Mutating a minibinder against a PA2169 family protein

The target is a PA2169 family four-helix-bundle protein from Cytophagales.

Target sequence: MKNTMEKAQSVLKRLIKLHYDRIEGYERAKDDTTDADLLALFSFYAQQSRQFRADLNAEIVKYGGELPSDNTFLGDIHKAWMDLKAAVTGKDRETVLSSCEFGEQTIVGSYEDALKFDDDDVRIPDALYAVLTNQLEELRAAKNRIAVLHAHAD

Starting binder sequence: SKRLALQIEIIMTAKERGKKKLADILADTMYAAGVEAYKNNPDYDAEKLDKDHAKIFLKRFEKIFKEKGIKDKVLKKLLKKLKKEIAQ

Structure prediction before any mutation:
């Protein structure tokens, strides 16, 4: 059973690495569109993840953790997935937004899982819970914005 | 890795054989399986994560194959090849 510090480190490591993936995902998505609104939005969300990653890096240091590096495992899979989506479904507006929506669902779900409490007494610190809750609100807004754009793209 | 390369080959083979919707679903499945493998055991080394990723992908692919009634012999052969690679 992990103690509170070990739980905080584990959660933060996982989420920080997902932000590495989200940054790469949005930067890569810019190669799949020429739409000016999408290029601007994707740049904004990549930068959002850079800020969130910086916030989480500051948090993991507080709990005695090491700063995580890029996740080579997830990075390889994410790159392969982006290449496959482009090859299989093409580079139109609907396809690029569908891919972004899928990525957003993944990181939102991971935050939701990190914030769940079960009958287990081990919890993350309240201060960290507040940081993650605030970030999740913004990530949900991003997911919803992408979903609306996707729904109007057909 | 050879396990990831086989997953990619399965997906691209599905597309080449005219199963574009299946290929699209399998691409998303490949990514989701990788996220699940990582979420389950984020401290595993790259080899263990790669192996778990392939196991999860295989299990989900077999479920999709059965639910959609897919009988494609080429895809079944690639599935067996992936099983063999996982066992190594």
């Amino acid at each position: 059973m992990k103690n509170t510090m070990e739980k905080a480190q584990s959660v933060l490591k996982r989420l920080i690495k997902l932000h590495y993936d989200r940054i790469e995902g949005y930067e890569r998505a810019k190669d799949d569109t020429t739409d000016a609104d999408l290029l601007a939005l994707f740049s904004f969300y990549a930068q959002q993840s850079r800020q969130f990653r910086a916030d989480l890096n500051a948090e993991i240091v507080k709990y005695g953790g090491e700063l995580p590096s890029d996740n080579t495992f997830l990075g390889d899979i994410h790159k392969a997935w982006m290449d496959l989506k482009a090859a299989v479904t093409g580079k139109d507006r609907e396809t690029v937004l569908s891919s972004c929506e899928f990525g957003e669902q993944t990181i939102v779900g991971s935050y939701e899982d990190a914030l769940k409490f079960d009958d287990d007494d081990v919890r993350i610190p309240d201060a960290l819970y507040a940081v993650l809750t605030n970030q999740l609100e913004e990530l949900r807004a991003a997911k919803n914005r992408i979903a609306v754009l996707h729904a109007h793209a057909d | 890795s050879k396990r990831l390369a086989l997953q990619i080959e399965i997906i691209m083979t599905a597309k080449e054989r005219g199963k574009k919707k299946l290929a699209d679903i399998l691409a998303d499945t490949m990514y989701a399986a990788g996220v699940e493998a990582y979420k389950n055991n984020p401290d595993y080394d790259a080899e263990k994560l790669d192996k778990d990723h392939a196991k999860i992908f295989l299990k989900r692919f077999e479920k999709i194959f059965k639910e959609k009634g897919i009988k494609d012999k080429v895809l079944k052969k690639l599935l067996k090849k992936l099983k063999k690679e996982i066992a190594q």

Every structure and effect on binding described here comes from computation, not experiment.

Q: In round 1, what does H53N do in the binder's third helix?

A: It is expected to reduce affinity. His53 rests against the target's Phe73 and Ile77, while asparagine reaches only Phe73, and a salt bridge from binder Asp43 to target Lys13 also disappears. The ring probably covers this hydrophobic patch better than a small amide. The starting design remains the baseline.

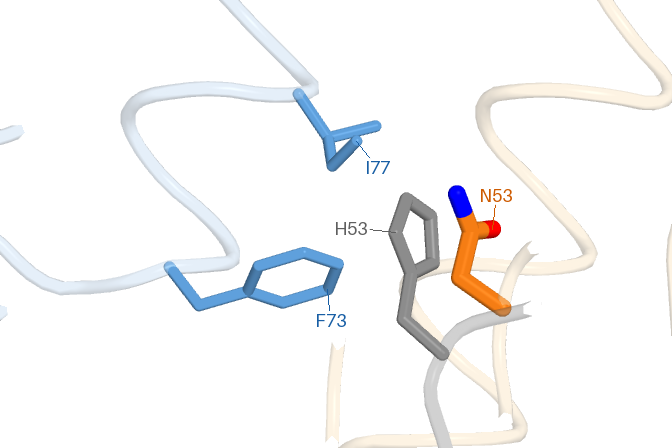
H53N beside target Phe73 and Ile77, with the old side chain in gray, the new one in orange and target residues in blue. Each close-up shows one of several predicted models, with close polar atoms joined by dashes; the text goes by what most predictions agree on, which may be fewer bonds.

Q: How does D28E, in the second helix, fare in round 2?

A: Predicted binding is weaker, so Asp28 stays. Both acids hydrogen-bond to target Trp81, pair with Lys85 and touch Phe102. Farther along the binder helix, however, Tyr31 gains a hydrogen bond while Val35, Tyr38 and Lys39 lose contacts. Accommodating the longer side chain may shift the helix.

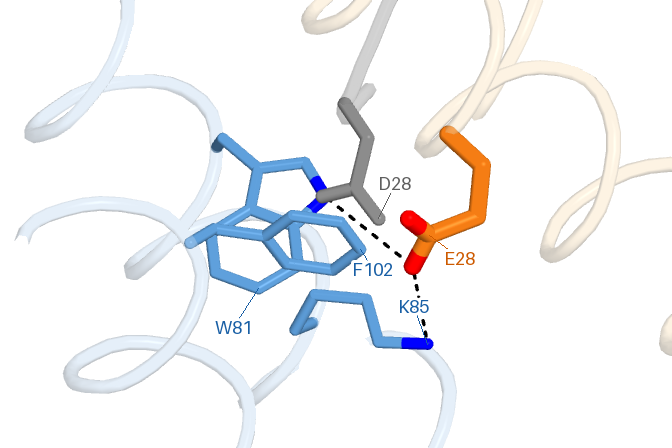
D28E with target Trp81, Lys85 and Phe102.

Q: Round 3 makes the mutation D50Y in the third helix. What happens?

A: Predicted binding is much stronger. Aspartate only grazes target Phe73, whereas tyrosine lies against Phe73 and Ile77 and hydrogen-bonds to Asp76. A ring with a polar tip seems well matched to a hydrophobic patch bordered by an acid, which aspartate might repel. Binder Ala37 also gains contact with target Phe73. D50Y joins the baseline.

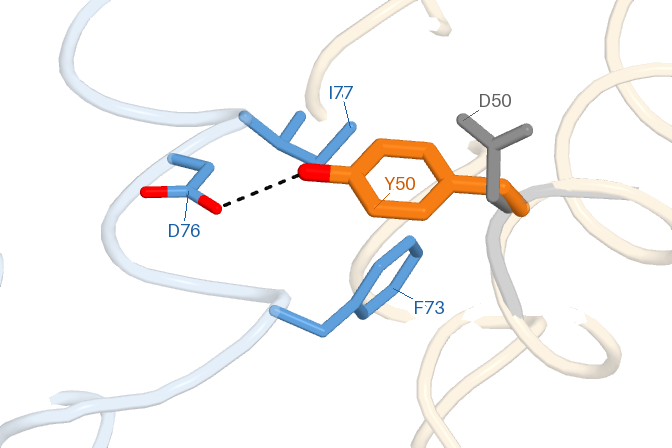
D50Y with target Phe73, Asp76 and Ile77.

Q: What follows from A23S, in the second helix, in round 4?

A: The mutation is expected to reduce affinity sharply and is dropped. Serine touches target Val88 just as alanine does, although binder Tyr31 loses a hydrogen bond to target Asp21. A hydroxyl may be unwelcome against valine, but the contacts do not readily explain so large an effect.

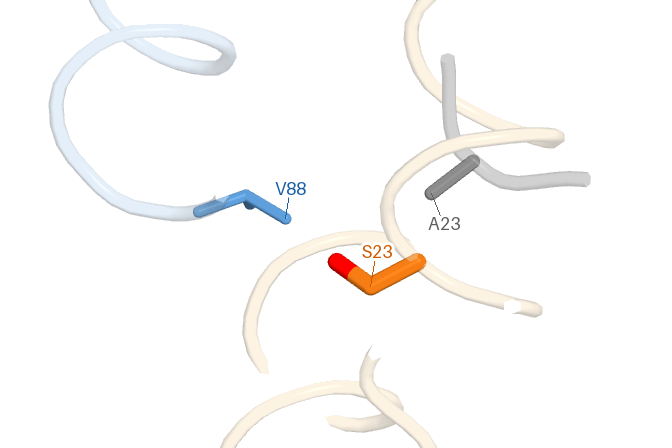
A23S with target Val88.

Q: Round 5 tries I8L in the first helix. What is the result?

A: Predicted binding is about the same, and Ile8 stays. Either isomer meets target Leu84, which binder Ala27 now contacts too. This spot appears to accept both hydrophobic shapes.

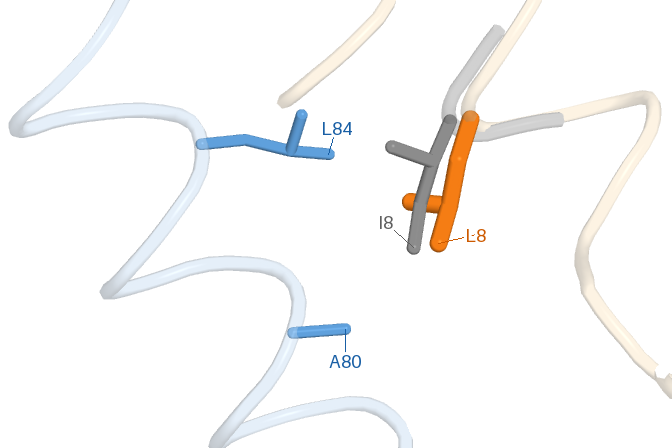
I8L with target Ala80 and Leu84.

Q: What does Y50F do in round 6?

A: It makes predicted binding much weaker. Phenylalanine keeps the contacts with target Phe73 and Ile77 but cannot hydrogen-bond to Asp76. Because only the hydroxyl is removed, this comparison suggests that the bond supplies much of tyrosine's value here. The baseline keeps Tyr50.

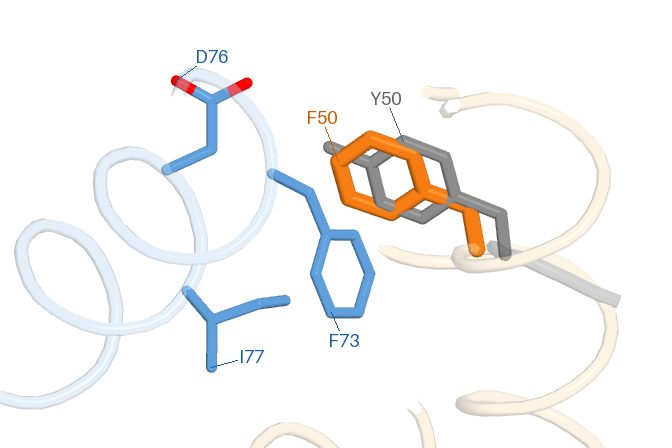
Y50F with target Phe73, Asp76 and Ile77.

Q: In round 7, how does the second helix take Y31M?

A: A large drop in affinity is expected, so Tyr31 is retained. Methionine still touches target Ile77, His78, Trp81 and Phe102, but gives up the Thr106 contact and the hydrogen bond to Asp21. Binder Asp24, Asp28 and Tyr38 lose contacts as well. A flexible chain probably cannot replace a rigid ring that holds a hydroxyl near a polar partner.

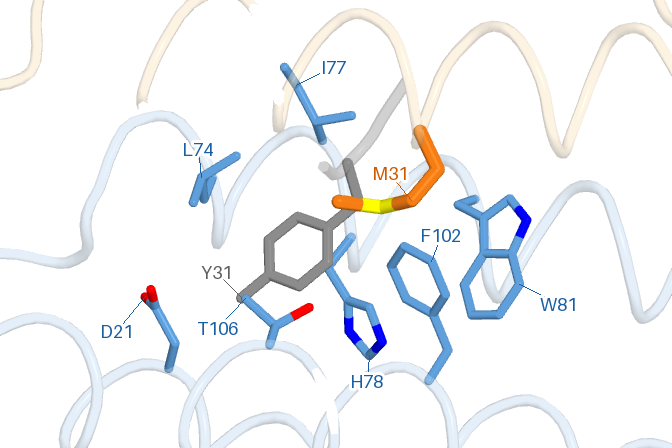
Y31M with target Asp21, Leu74, Ile77, His78, Trp81, Phe102 and Thr106.

Q: Round 8 brings D28Y to the same helix. How does it compare?

A: Predicted binding is far weaker than the baseline's. Tyrosine keeps contact with target Phe102 but loses the hydrogen bond to Trp81 and the salt bridge to Lys85. Binder Tyr31 also switches its hydrogen bond from target Asp21 to Thr106. Together with D28E, this suggests that both charge and short length matter, and Asp28 stays.

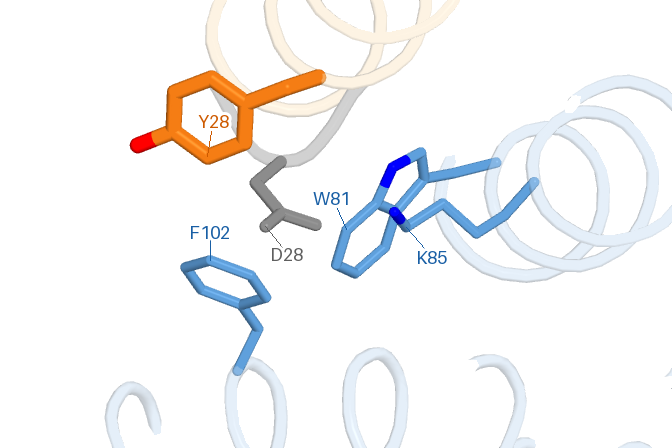
D28Y with target Trp81, Lys85 and Phe102.

Q: What about Y38D, late in the second helix, in round 9?

A: It is expected to enhance affinity. Tyrosine lies against target Arg14, Lys17, Phe73 and Leu74. Aspartate gives up Arg14, keeps Phe73 and Leu74, and forms a salt bridge with Lys17, while binder Tyr31 gains contact with target Leu74. Beside these basic residues, a complementary charge seems worth more than bulk. Y38D is carried forward alongside D50Y.

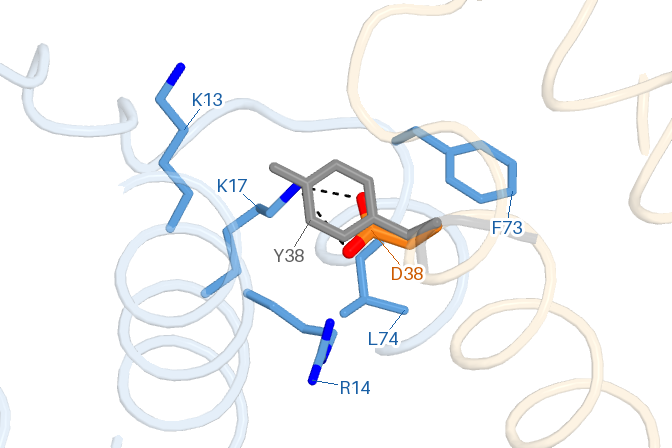
Y38D with target Lys13, Arg14, Lys17, Phe73 and Leu74.

Q: How does A23L fare in round 10?

A: Predicted binding is much weaker, and Ala23 remains. Leucine still meets target Val88, but in the binder's first helix Ile8, Met12 and Lys15 lose their packing against target Leu84, Ala87 and Val88, respectively. The larger residue may wedge that helix away. Given the serine result, this position seems to have little room for anything beyond a methyl group.

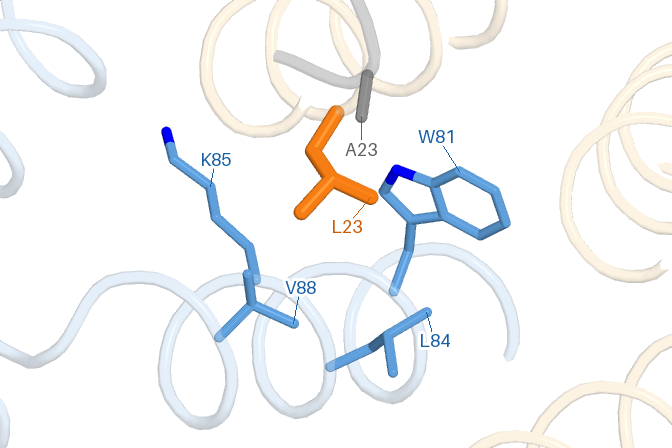
A23L with target Trp81, Leu84, Lys85 and Val88.

Q: Round 11 places A27I one helical turn along. What changes?

A: Expected affinity is essentially unchanged. Alanine only skims target Trp81, Leu84 and Lys85, while isoleucine settles against all of them and Val88. Binder Ala23 loses its own contact with that valine, which may offset the added packing. The baseline keeps Ala27.

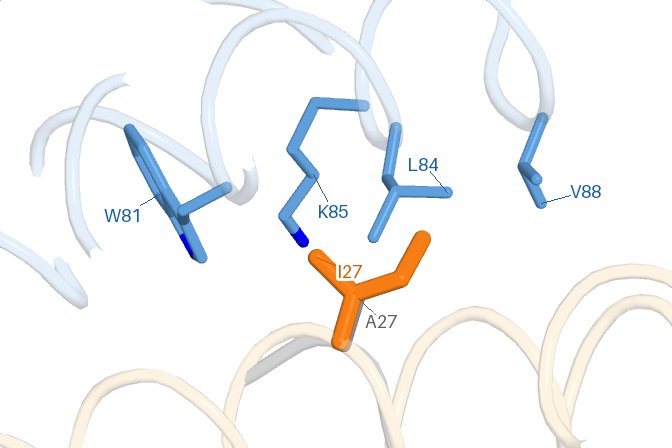
A27I with target Trp81, Leu84, Lys85 and Val88.

Q: In round 12, what does P42Q do in the loop after the second helix?

A: Predicted binding holds level, and the mutation is not kept. Proline hardly reaches target Ser10, whereas glutamine hydrogen-bonds to it. Meanwhile, binder Tyr50 loses contact with target Ile77. These changes may cancel, or a loop hydrogen bond may gain little in competition with water.

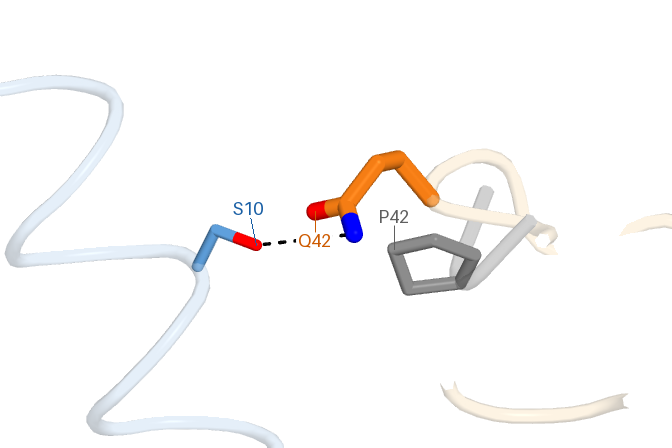
P42Q with target Ser10.

Q: What comes of M12W, in the first helix, in round 13?

A: No clear change in affinity is expected. Methionine touches target Leu84 and Ala87, but tryptophan touches only Ala87, and binder Lys15 loses its hydrogen bond to that alanine's backbone. The extra bulk seems tolerated without being useful, so Met12 stays.

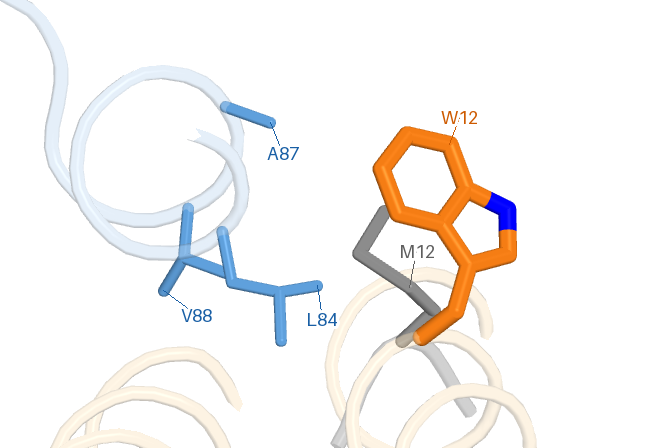
M12W with target Leu84, Ala87 and Val88.

Q: Round 14 tries M30V in the second helix. What is the effect?

A: Predicted binding is similar to the baseline's, which keeps Met30. Methionine lies across target Ala80, Trp81 and Leu84, while the shorter valine just brushes Ile77 and Leu84. A new contact between binder Val35 and target Thr106 may compensate, or methionine's packing may contribute little.

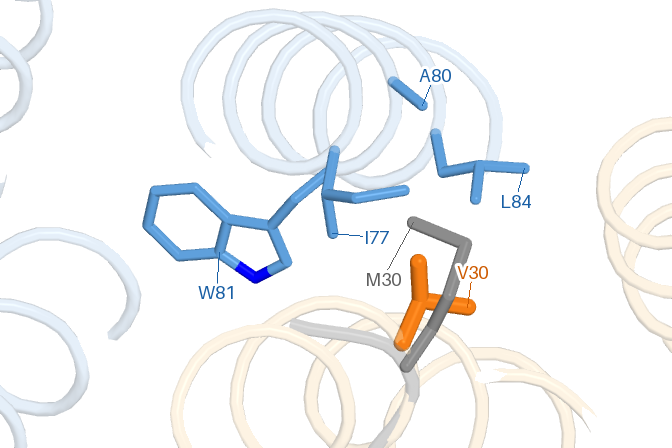
M30V with target Ile77, Ala80, Trp81 and Leu84.

Q: How does K39Y, near the end of that helix, do in round 15?

A: It leaves expected affinity about where it is, and Lys39 stays. Tyrosine preserves the contact with target Arg14 but loses lysine's salt bridge to Asp113. That ion pair may be worth little, perhaps because it also places lysine beside a positively charged arginine.

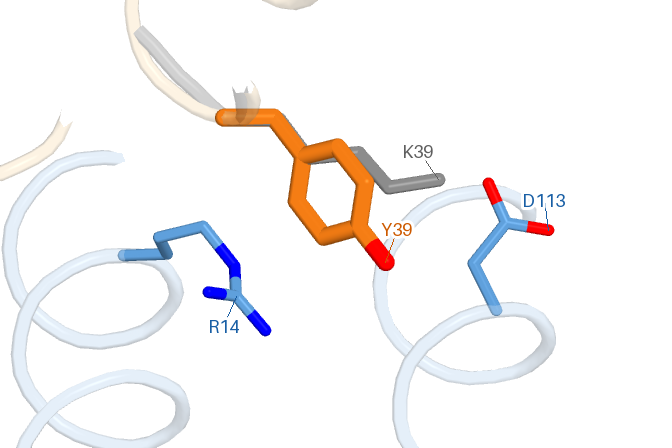
K39Y with target Arg14 and Asp113.

The best design overall is D50Y+Y38D, with much stronger predicted binding than the start and a confidently modelled interface.

Final binder sequence: SKRLALQIEIIMTAKERGKKKLADILADTMYAAGVEADKNNPDYDAEKLYKDHAKIFLKRFEKIFKEKGIKDKVLKKLLKKLKKEIAQ

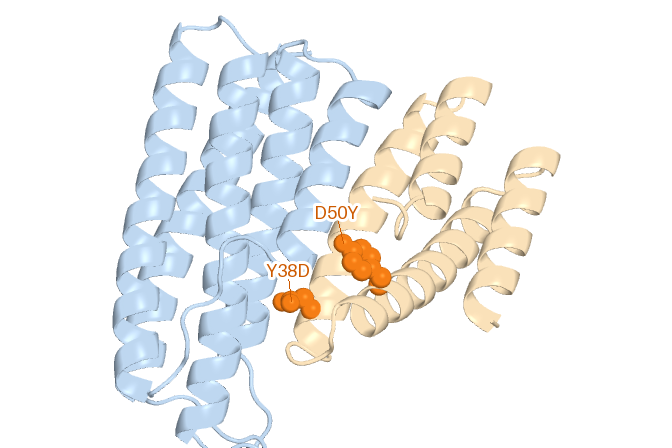
The final complex, with the target in pale blue, the binder in pale orange and the side chains of D50Y+Y38D as orange spheres.

Against this target, the predictions favor side chains that combine packing with a matched polar interaction. Binder position 50 wants a tyrosine that covers target Phe73 and Ile77 and bonds to Asp76. Position 31 wants another, lying against target His78, Trp81 and Phe102 and reaching Asp21. Aspartate is favored at binder position 28, facing target Trp81 and Lys85, and at 38, facing target Lys17. Histidine suits binder position 53, and alanine suits 23, opposite target Val88.

Binder positions 8, 12, 27, 30, 39 and 42 each accept the substitution tried, with no predicted gain even where contacts are added. The predictions argue against removing the hydroxyl at 50, replacing the ring at 31 with methionine or at 53 with asparagine, swapping Asp28 for a longer acid or an aromatic residue, and making Ala23 larger or more polar.